Side-chain replacements in a minibinder against a HigA family antidote protein

The target is a bacterial addiction module antidote protein of the HigA family.

Target sequence: MTSKSSIIIRRKTMPKRVGEPIHPGEILAEELEFMGINGVELATKIDVPKNRIYQIVNGERSITADTALRLGKFFGTGPRIWLKLQIAYDLDVASKQMGNVLNDIFTYEHQLT

Starting binder sequence: MTLEEWKEFAKEQFAAYNGPNESPALYDVAANIAMLAELDPEKGIIKREEARELYKFMKQLIIERLQ

Folding the sequences together gives this model.
Amino acid sequence: MTSKSSIIIRRKTMPKRVGEPIHPGEILAEELEFMGINGVELATKIDVPKNRIYQIVNGERSITADTALRLGKFFGTGPRIWLKLQIAYDLDVASKQMGNVLNDIFTYEHQLT
Amino acid sequence: MTLEEWKEFAKEQFAAYNGPNESPALYDVAANIAMLAELDPEKGIIKREEARELYKFMKQLIIERLQ
Repeated sequence: MTSKSSIIIRRKTMPKRVGEPIHPGEILAEELEFMGINGVELATKIDVPKNRIYQIVNGERSITADTALRLGKFFGTGPRIWLKLQIAYDLDVASKQMGNVLNDIFTYEHQLT
Repeated sequence: MTLEEWKEFAKEQFAAYNGPNESPALYDVAANIAMLAELDPEKGIIKREEARELYKFMKQLIIERLQ
């Protein structure tokens, strides 16, 4: 029954690093380390399934508004740091996947010149 | 920008900040800096390891400010 310290955030091989932005799960892992709690304890404290925490920390799951509110309350950070980190990650991933697609979309002022 | 330049930029942003002196508001300042470091190509895109270090540095600035 005793959960050890662990979410076992082992040295799993991380996804390839080329062009990789930081996932907010890495910051969540930093907070857990700073507070000396594991992911199971966090999941219990904020009333979410432990697998959600595992997936976020491993960079496999996005932080939603619901999770951000729970994290913001628990850590005392408010929700927006979590959502802004997720936005930055999502924008970086999406823009790399899109390549030059945006070059064909013109800003209103540019079309008037 | 290098990591050290991002740390100096963060110190300047927190020093100039004069909104609410409370944890959620200060973490909003940190979030904006982190977004710039991650997304602004004119300043140079920070590497993952450096982003973690920048976050830790900003967390320390917040802790010190709230004392």

All structures and binding effects described here are computed, and experiments might give different results.

Round 1. K59D replaces a lysine in binder helix 3 that lies against target Glu31 and Phe34 and forms a salt bridge with Glu31. Predicted affinity decreases, so the starting design remains the parent sequence, the best so far and the basis for the next comparison. The variant cannot be placed reliably, but aspartate probably turns attraction to Glu31 into repulsion.

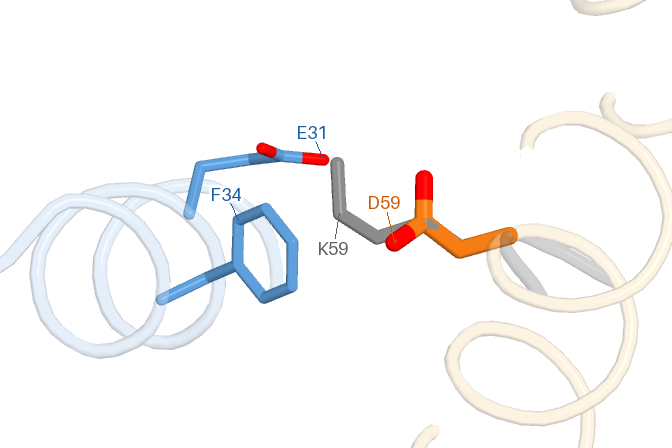
K59D overlaid on the parent pose, with the old side chain in gray, the new one in orange, and target Glu31 and Phe34 in blue. These views use one predicted model apiece and draw its polar contacts as dashes; the discussion ignores those that don't recur across predictions.

Round 2. R48H changes a helix 3 arginine that forms salt bridges with target Glu20 and Glu26 and rests on Ile22. Predicted affinity is essentially unchanged, and the parent sequence is kept. Histidine still meets Ile22 and hydrogen-bonds to Glu26 and the Glu20 backbone, which may compensate for the lost ion pairs.

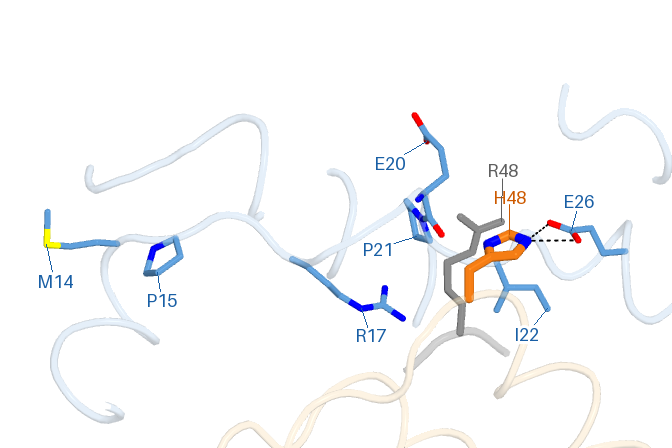
R48H with target residues including Glu20, Ile22 and Glu26.

Round 3. R48K exchanges the same arginine, beside target Glu20, Ile22 and Glu26, for lysine. The calculation favors this replacement, and it enters the parent sequence. Lys48 keeps both salt bridges and packs against all three residues, while binder Pro41 gains contact with target Pro15. The slimmer cation may fit this acidic site more closely.

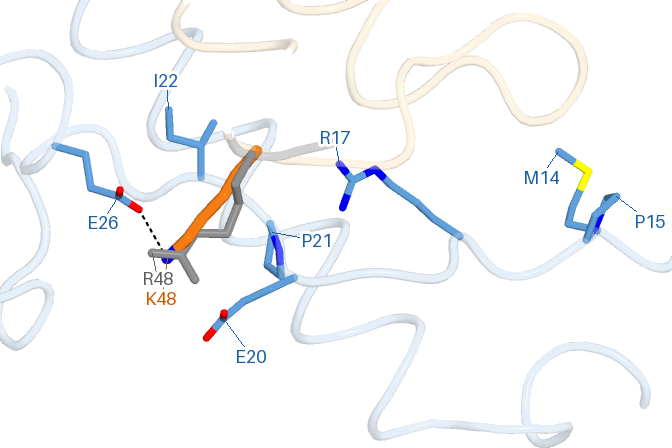
R48K with target residues including Pro15, Glu20, Ile22 and Glu26.

Round 4. Y55W enlarges a helix 3 tyrosine that contacts target Ile27, Glu31 and Ile81 and hydrogen-bonds to Glu31. Predicted affinity is lower, and Tyr55 stays. No dependable pose emerges, although the indole may be too broad for the site and lacks the tyrosine hydroxyl.

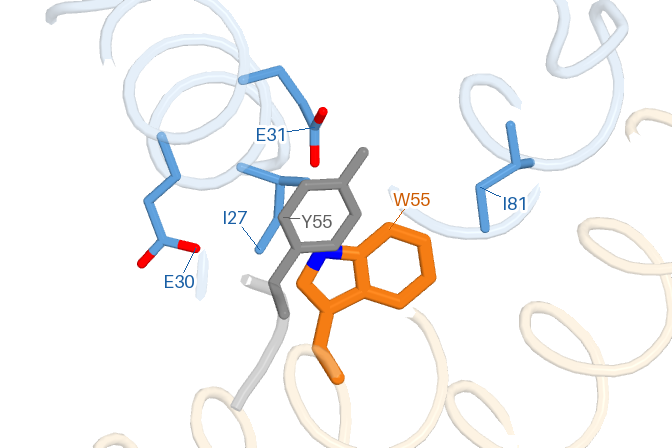
Y55W beside target Ile27, Glu30, Glu31 and Ile81.

Round 5. L39I and K56N are made together. Binder Leu39 in helix 2 rests on target Ala88 and Leu91, while binder Lys56 in helix 3 only grazes target Glu30. The pair is disfavored by the calculation and is dropped. The binding geometry is uncertain, and neither replacement is tested alone. Branching nearer the backbone at position 39 or loss of charge at position 56 could each contribute.

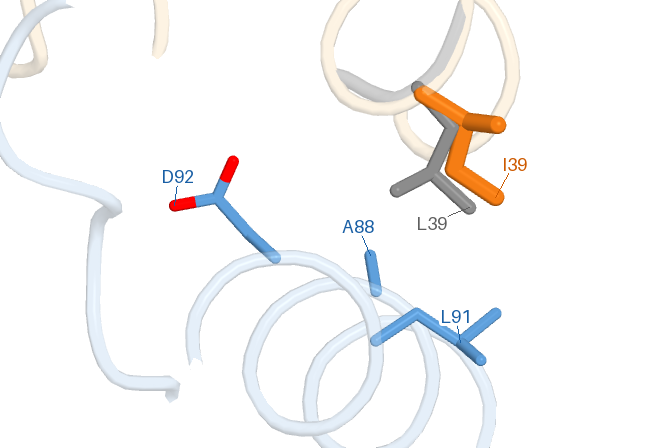
L39I overlaid on the parent pose, near target Ala88, Leu91 and Asp92.

Round 6. A31E puts glutamate in place of a helix 2 alanine that sits against target Ile81 and Lys84. Predicted affinity decreases sharply, and alanine is retained. The new contacts cannot be assigned with confidence. A long, charged side chain probably crowds this close approach, outweighing any attraction to Lys84.

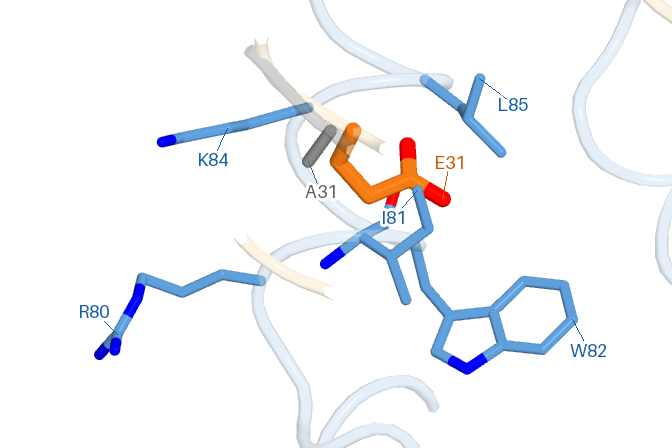
A31E overlaid on the parent pose, with target Arg80, Ile81, Trp82, Lys84 and Leu85.

Round 7. E38D shortens a helix 2 glutamate that touches target Ala88 and holds target Arg17 through a salt bridge and a backbone hydrogen bond. The variant has lower predicted affinity and is set aside. Asp38 makes only marginal contact with target Arg17, Ile22 and Ala88. Since the charge is conserved, the extra reach of glutamate appears to matter.

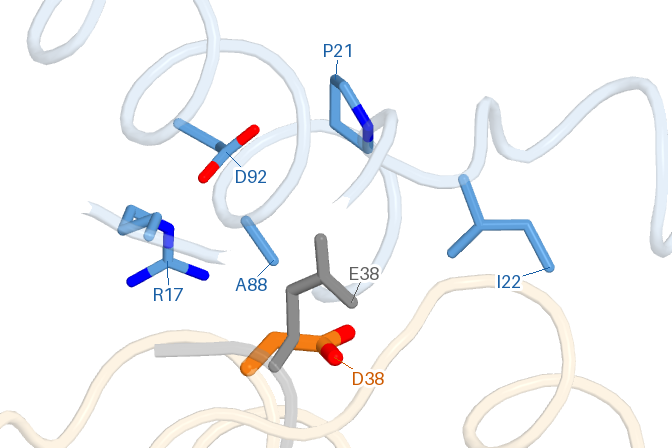
E38D with target residues including Arg17, Ile22 and Ala88.

Round 8. M35W replaces a helix 2 methionine that lies against target Lys84. The calculation strongly disfavors it, leaving the parent sequence as it was. The pose is unresolved, but a rigid, bulky ring may be unable to occupy the space that flexible methionine fills.

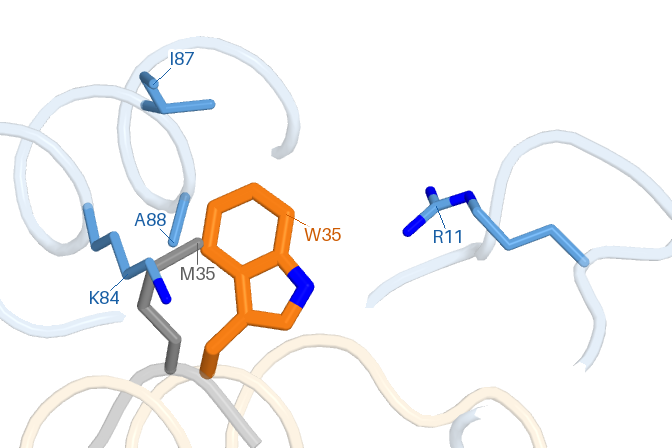
M35W near target Arg11, Lys84, Ile87 and Ala88.

Round 9. Y27T and D28E alter neighbors in binder helix 2. Tyr27 leans on target Thr77, and Asp28 packs against target Arg80 in a salt bridge. Predicted affinity is much lower, and neither replacement is kept. The variant has no reliable placement. Threonine removes an aromatic surface and glutamate shifts a charge, but this round alone cannot separate their effects.

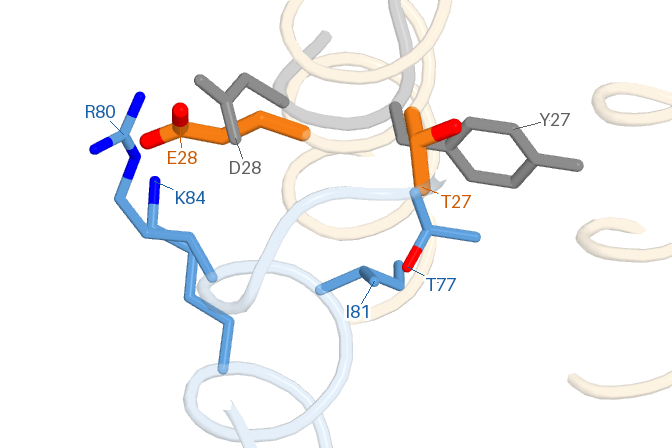
Y27T and D28E overlaid on the parent pose, with target Thr77, Arg80, Ile81 and Lys84.

Round 10. D28E alone lengthens the aspartate paired with target Arg80. Predicted affinity decreases, so Asp28 remains. Glu28 keeps the Arg80 interaction and adds a salt bridge to target Lys84, while binder Pro41 loses contact with target Pro15. The local contacts do not explain the decline. The larger loss in round 9 suggests that Y27T carries a further cost in that pair.

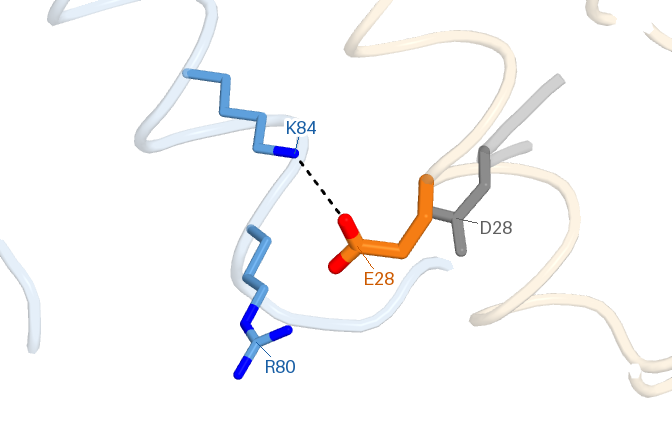
D28E with target Arg80 and Lys84.

Round 11. E38A and K48L remove two binder charges. Glu38 engages target Arg17 and Ala88, while Lys48 pairs with target Glu20 and Glu26 and touches Ile22. A large decrease in predicted affinity follows, and the parent sequence stands. Although the new geometry is uncertain, neither side chain can form a salt bridge, which is a likely cause. The share due to each replacement is unknown.

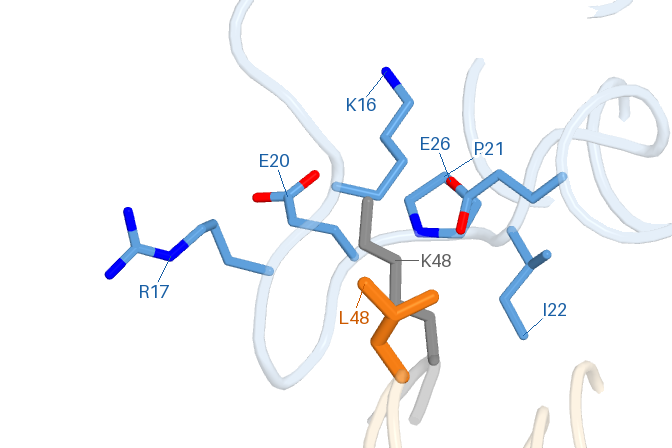
K48L with target residues including Arg17, Glu20, Ile22 and Glu26.

Round 12. A34E extends a helix 2 alanine that just reaches target Leu85. It is disfavored by the calculation and is not carried forward. Glu34 does pack against Leu85, but placing a carboxylate beside a hydrocarbon side chain probably costs more in lost hydration than the contact returns.

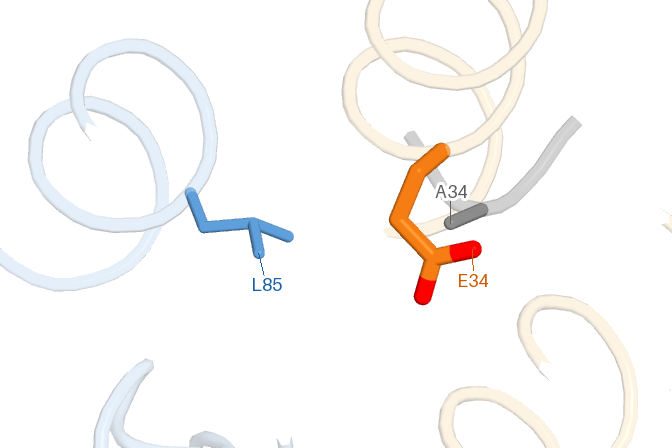
A34E beside target Leu85.

Round 13. K59R replaces the helix 3 lysine that pairs with target Glu31 and lies against Phe34. Predicted affinity increases greatly, and Arg59 joins the parent sequence. It forms salt bridges with both target Glu30 and Glu31 while keeping the Phe34 contact. Binder Tyr55 also gains packing against Glu30, and binder Ile63 against Phe34. The broad guanidinium group seems better suited than a single ammonium group to spanning adjacent acids.

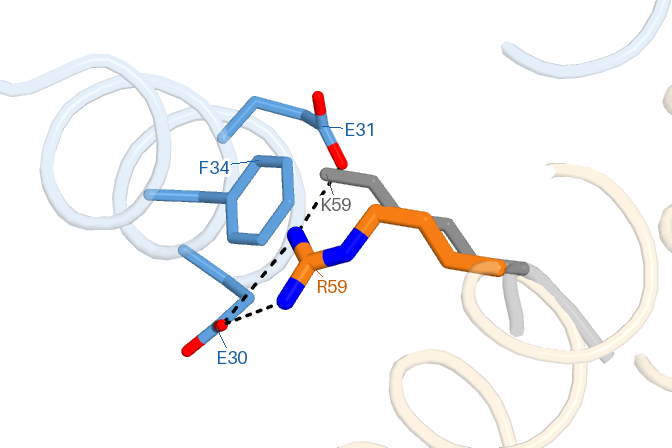
K59R with target Glu30, Glu31 and Phe34.

Round 14. I46K changes a binder loop isoleucine that brushes target Arg17. Predicted affinity stays about level, and Ile46 is retained. Lys46 contacts target Val18 and Gly19 and makes a backbone-to-backbone hydrogen bond with Glu20, and binder Ile45 and Lys48 gain backbone hydrogen bonds too. However, the salt bridges from binder Glu38 to target Arg17 and from binder Lys48 to target Glu20 disappear. Ile45 also stops packing against Arg17, and binder Glu49 approaches the like-charged Glu20. These gains and losses plausibly cancel.

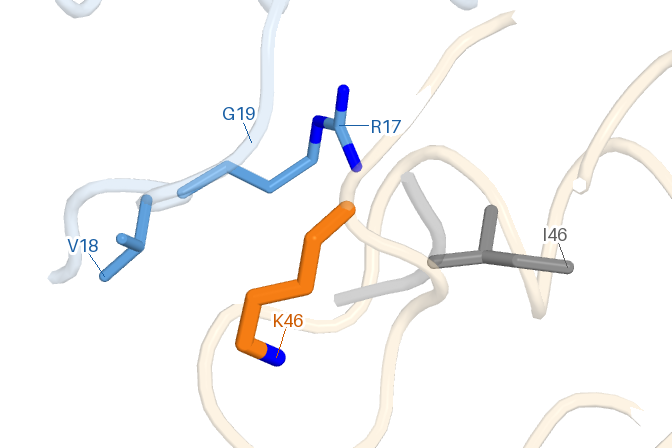
I46K near target Arg17, Val18 and Gly19.

Round 15. Y55F removes the hydroxyl from binder Tyr55, which now contacts target Ile27, Glu30, Glu31 and Ile81 and hydrogen-bonds to Glu31. Predicted affinity is lower, so tyrosine stays. Phenylalanine preserves the ring contacts but loses the hydrogen bond, and binder Lys48 loses its packing against target Pro21 and Ile22. The hydroxyl therefore appears useful, though the change around Lys48 may also contribute.

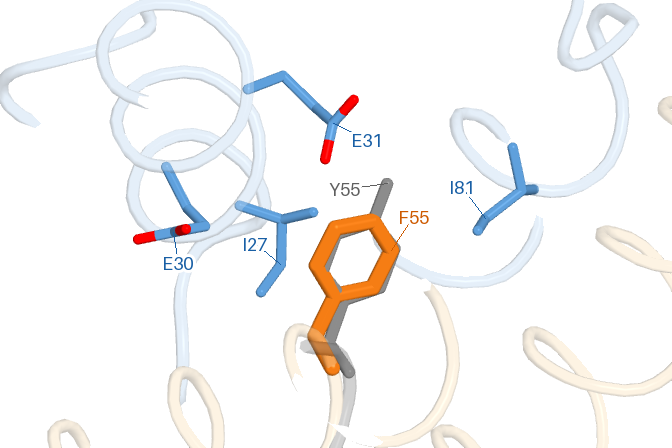
Y55F among target Ile27, Glu30, Glu31 and Ile81.

Round 16. A31G and A34L change two helix 2 alanines, the first seated against target Ile81 and Lys84 and the second in faint contact with target Leu85. Predicted affinity is higher, and both replacements are adopted. Leu34 packs against Leu85, Gly31 only skims Ile81 and Lys84, and binder Asp28 gains a salt bridge to Lys84. Leucine may supply the nonpolar match that glutamate lacks, and glycine may ease a tight fit, but their contributions are not isolated.

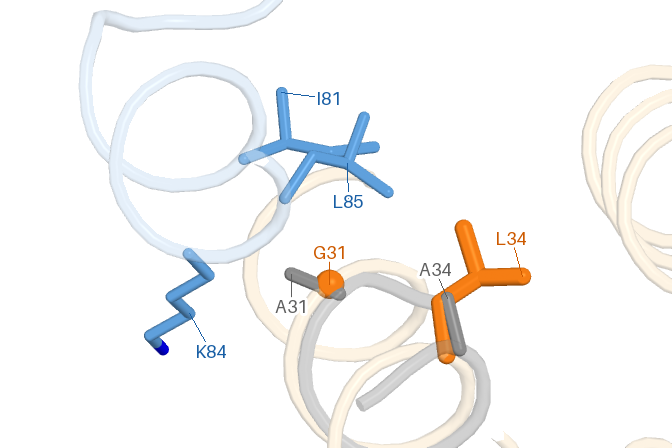
A31G and A34L with target Ile81, Lys84 and Leu85.

The best design overall carries A31G, A34L, R48K and K59R. Its predicted affinity is much higher than that of the starting design, and its interface is modelled with confidence.

Final binder sequence: MTLEEWKEFAKEQFAAYNGPNESPALYDVAGNILMLAELDPEKGIIKKEEARELYKFMRQLIIERLQ

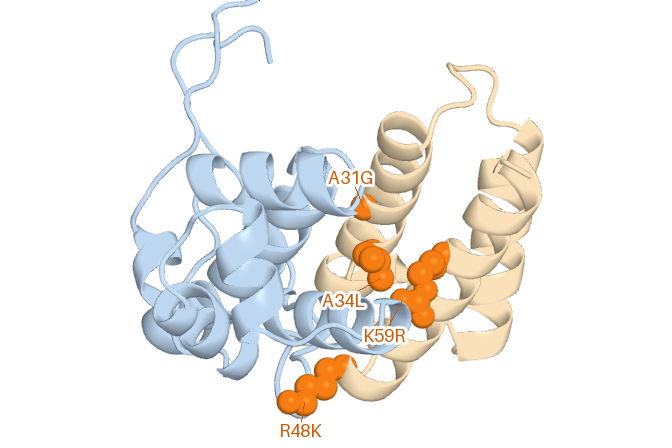
The final complex, with the target in pale blue, the binder in pale orange and the side chains that differ from the start as orange spheres.

The predictions favor a binder that meets the target's acidic residues with positive charges on helix 3. Arginine is preferred at binder position 59, where it spans target Glu30 and Glu31, and lysine at position 48, beside target Glu20, Ile22 and Glu26. Between them, position 55 favors tyrosine, which combines ring packing with a hydrogen bond to target Glu31.

On binder helix 2, the predictions favor acids of particular lengths: Asp28 for target Arg80 and Lys84, and Glu38 for target Arg17. Binder Tyr27, Met35 and Leu39 supply packing in the best model, and glycine at position 31 is favored jointly with leucine at position 34, facing target Leu85.

The calculations argue against acids at binder positions 31, 34 and 59, tryptophan at 35 or 55, phenylalanine at 55, and removing the charges at 38 and 48 together. They also disfavor exchanging aspartate and glutamate at 28 or 38, where a matching charge appears to need a matching reach.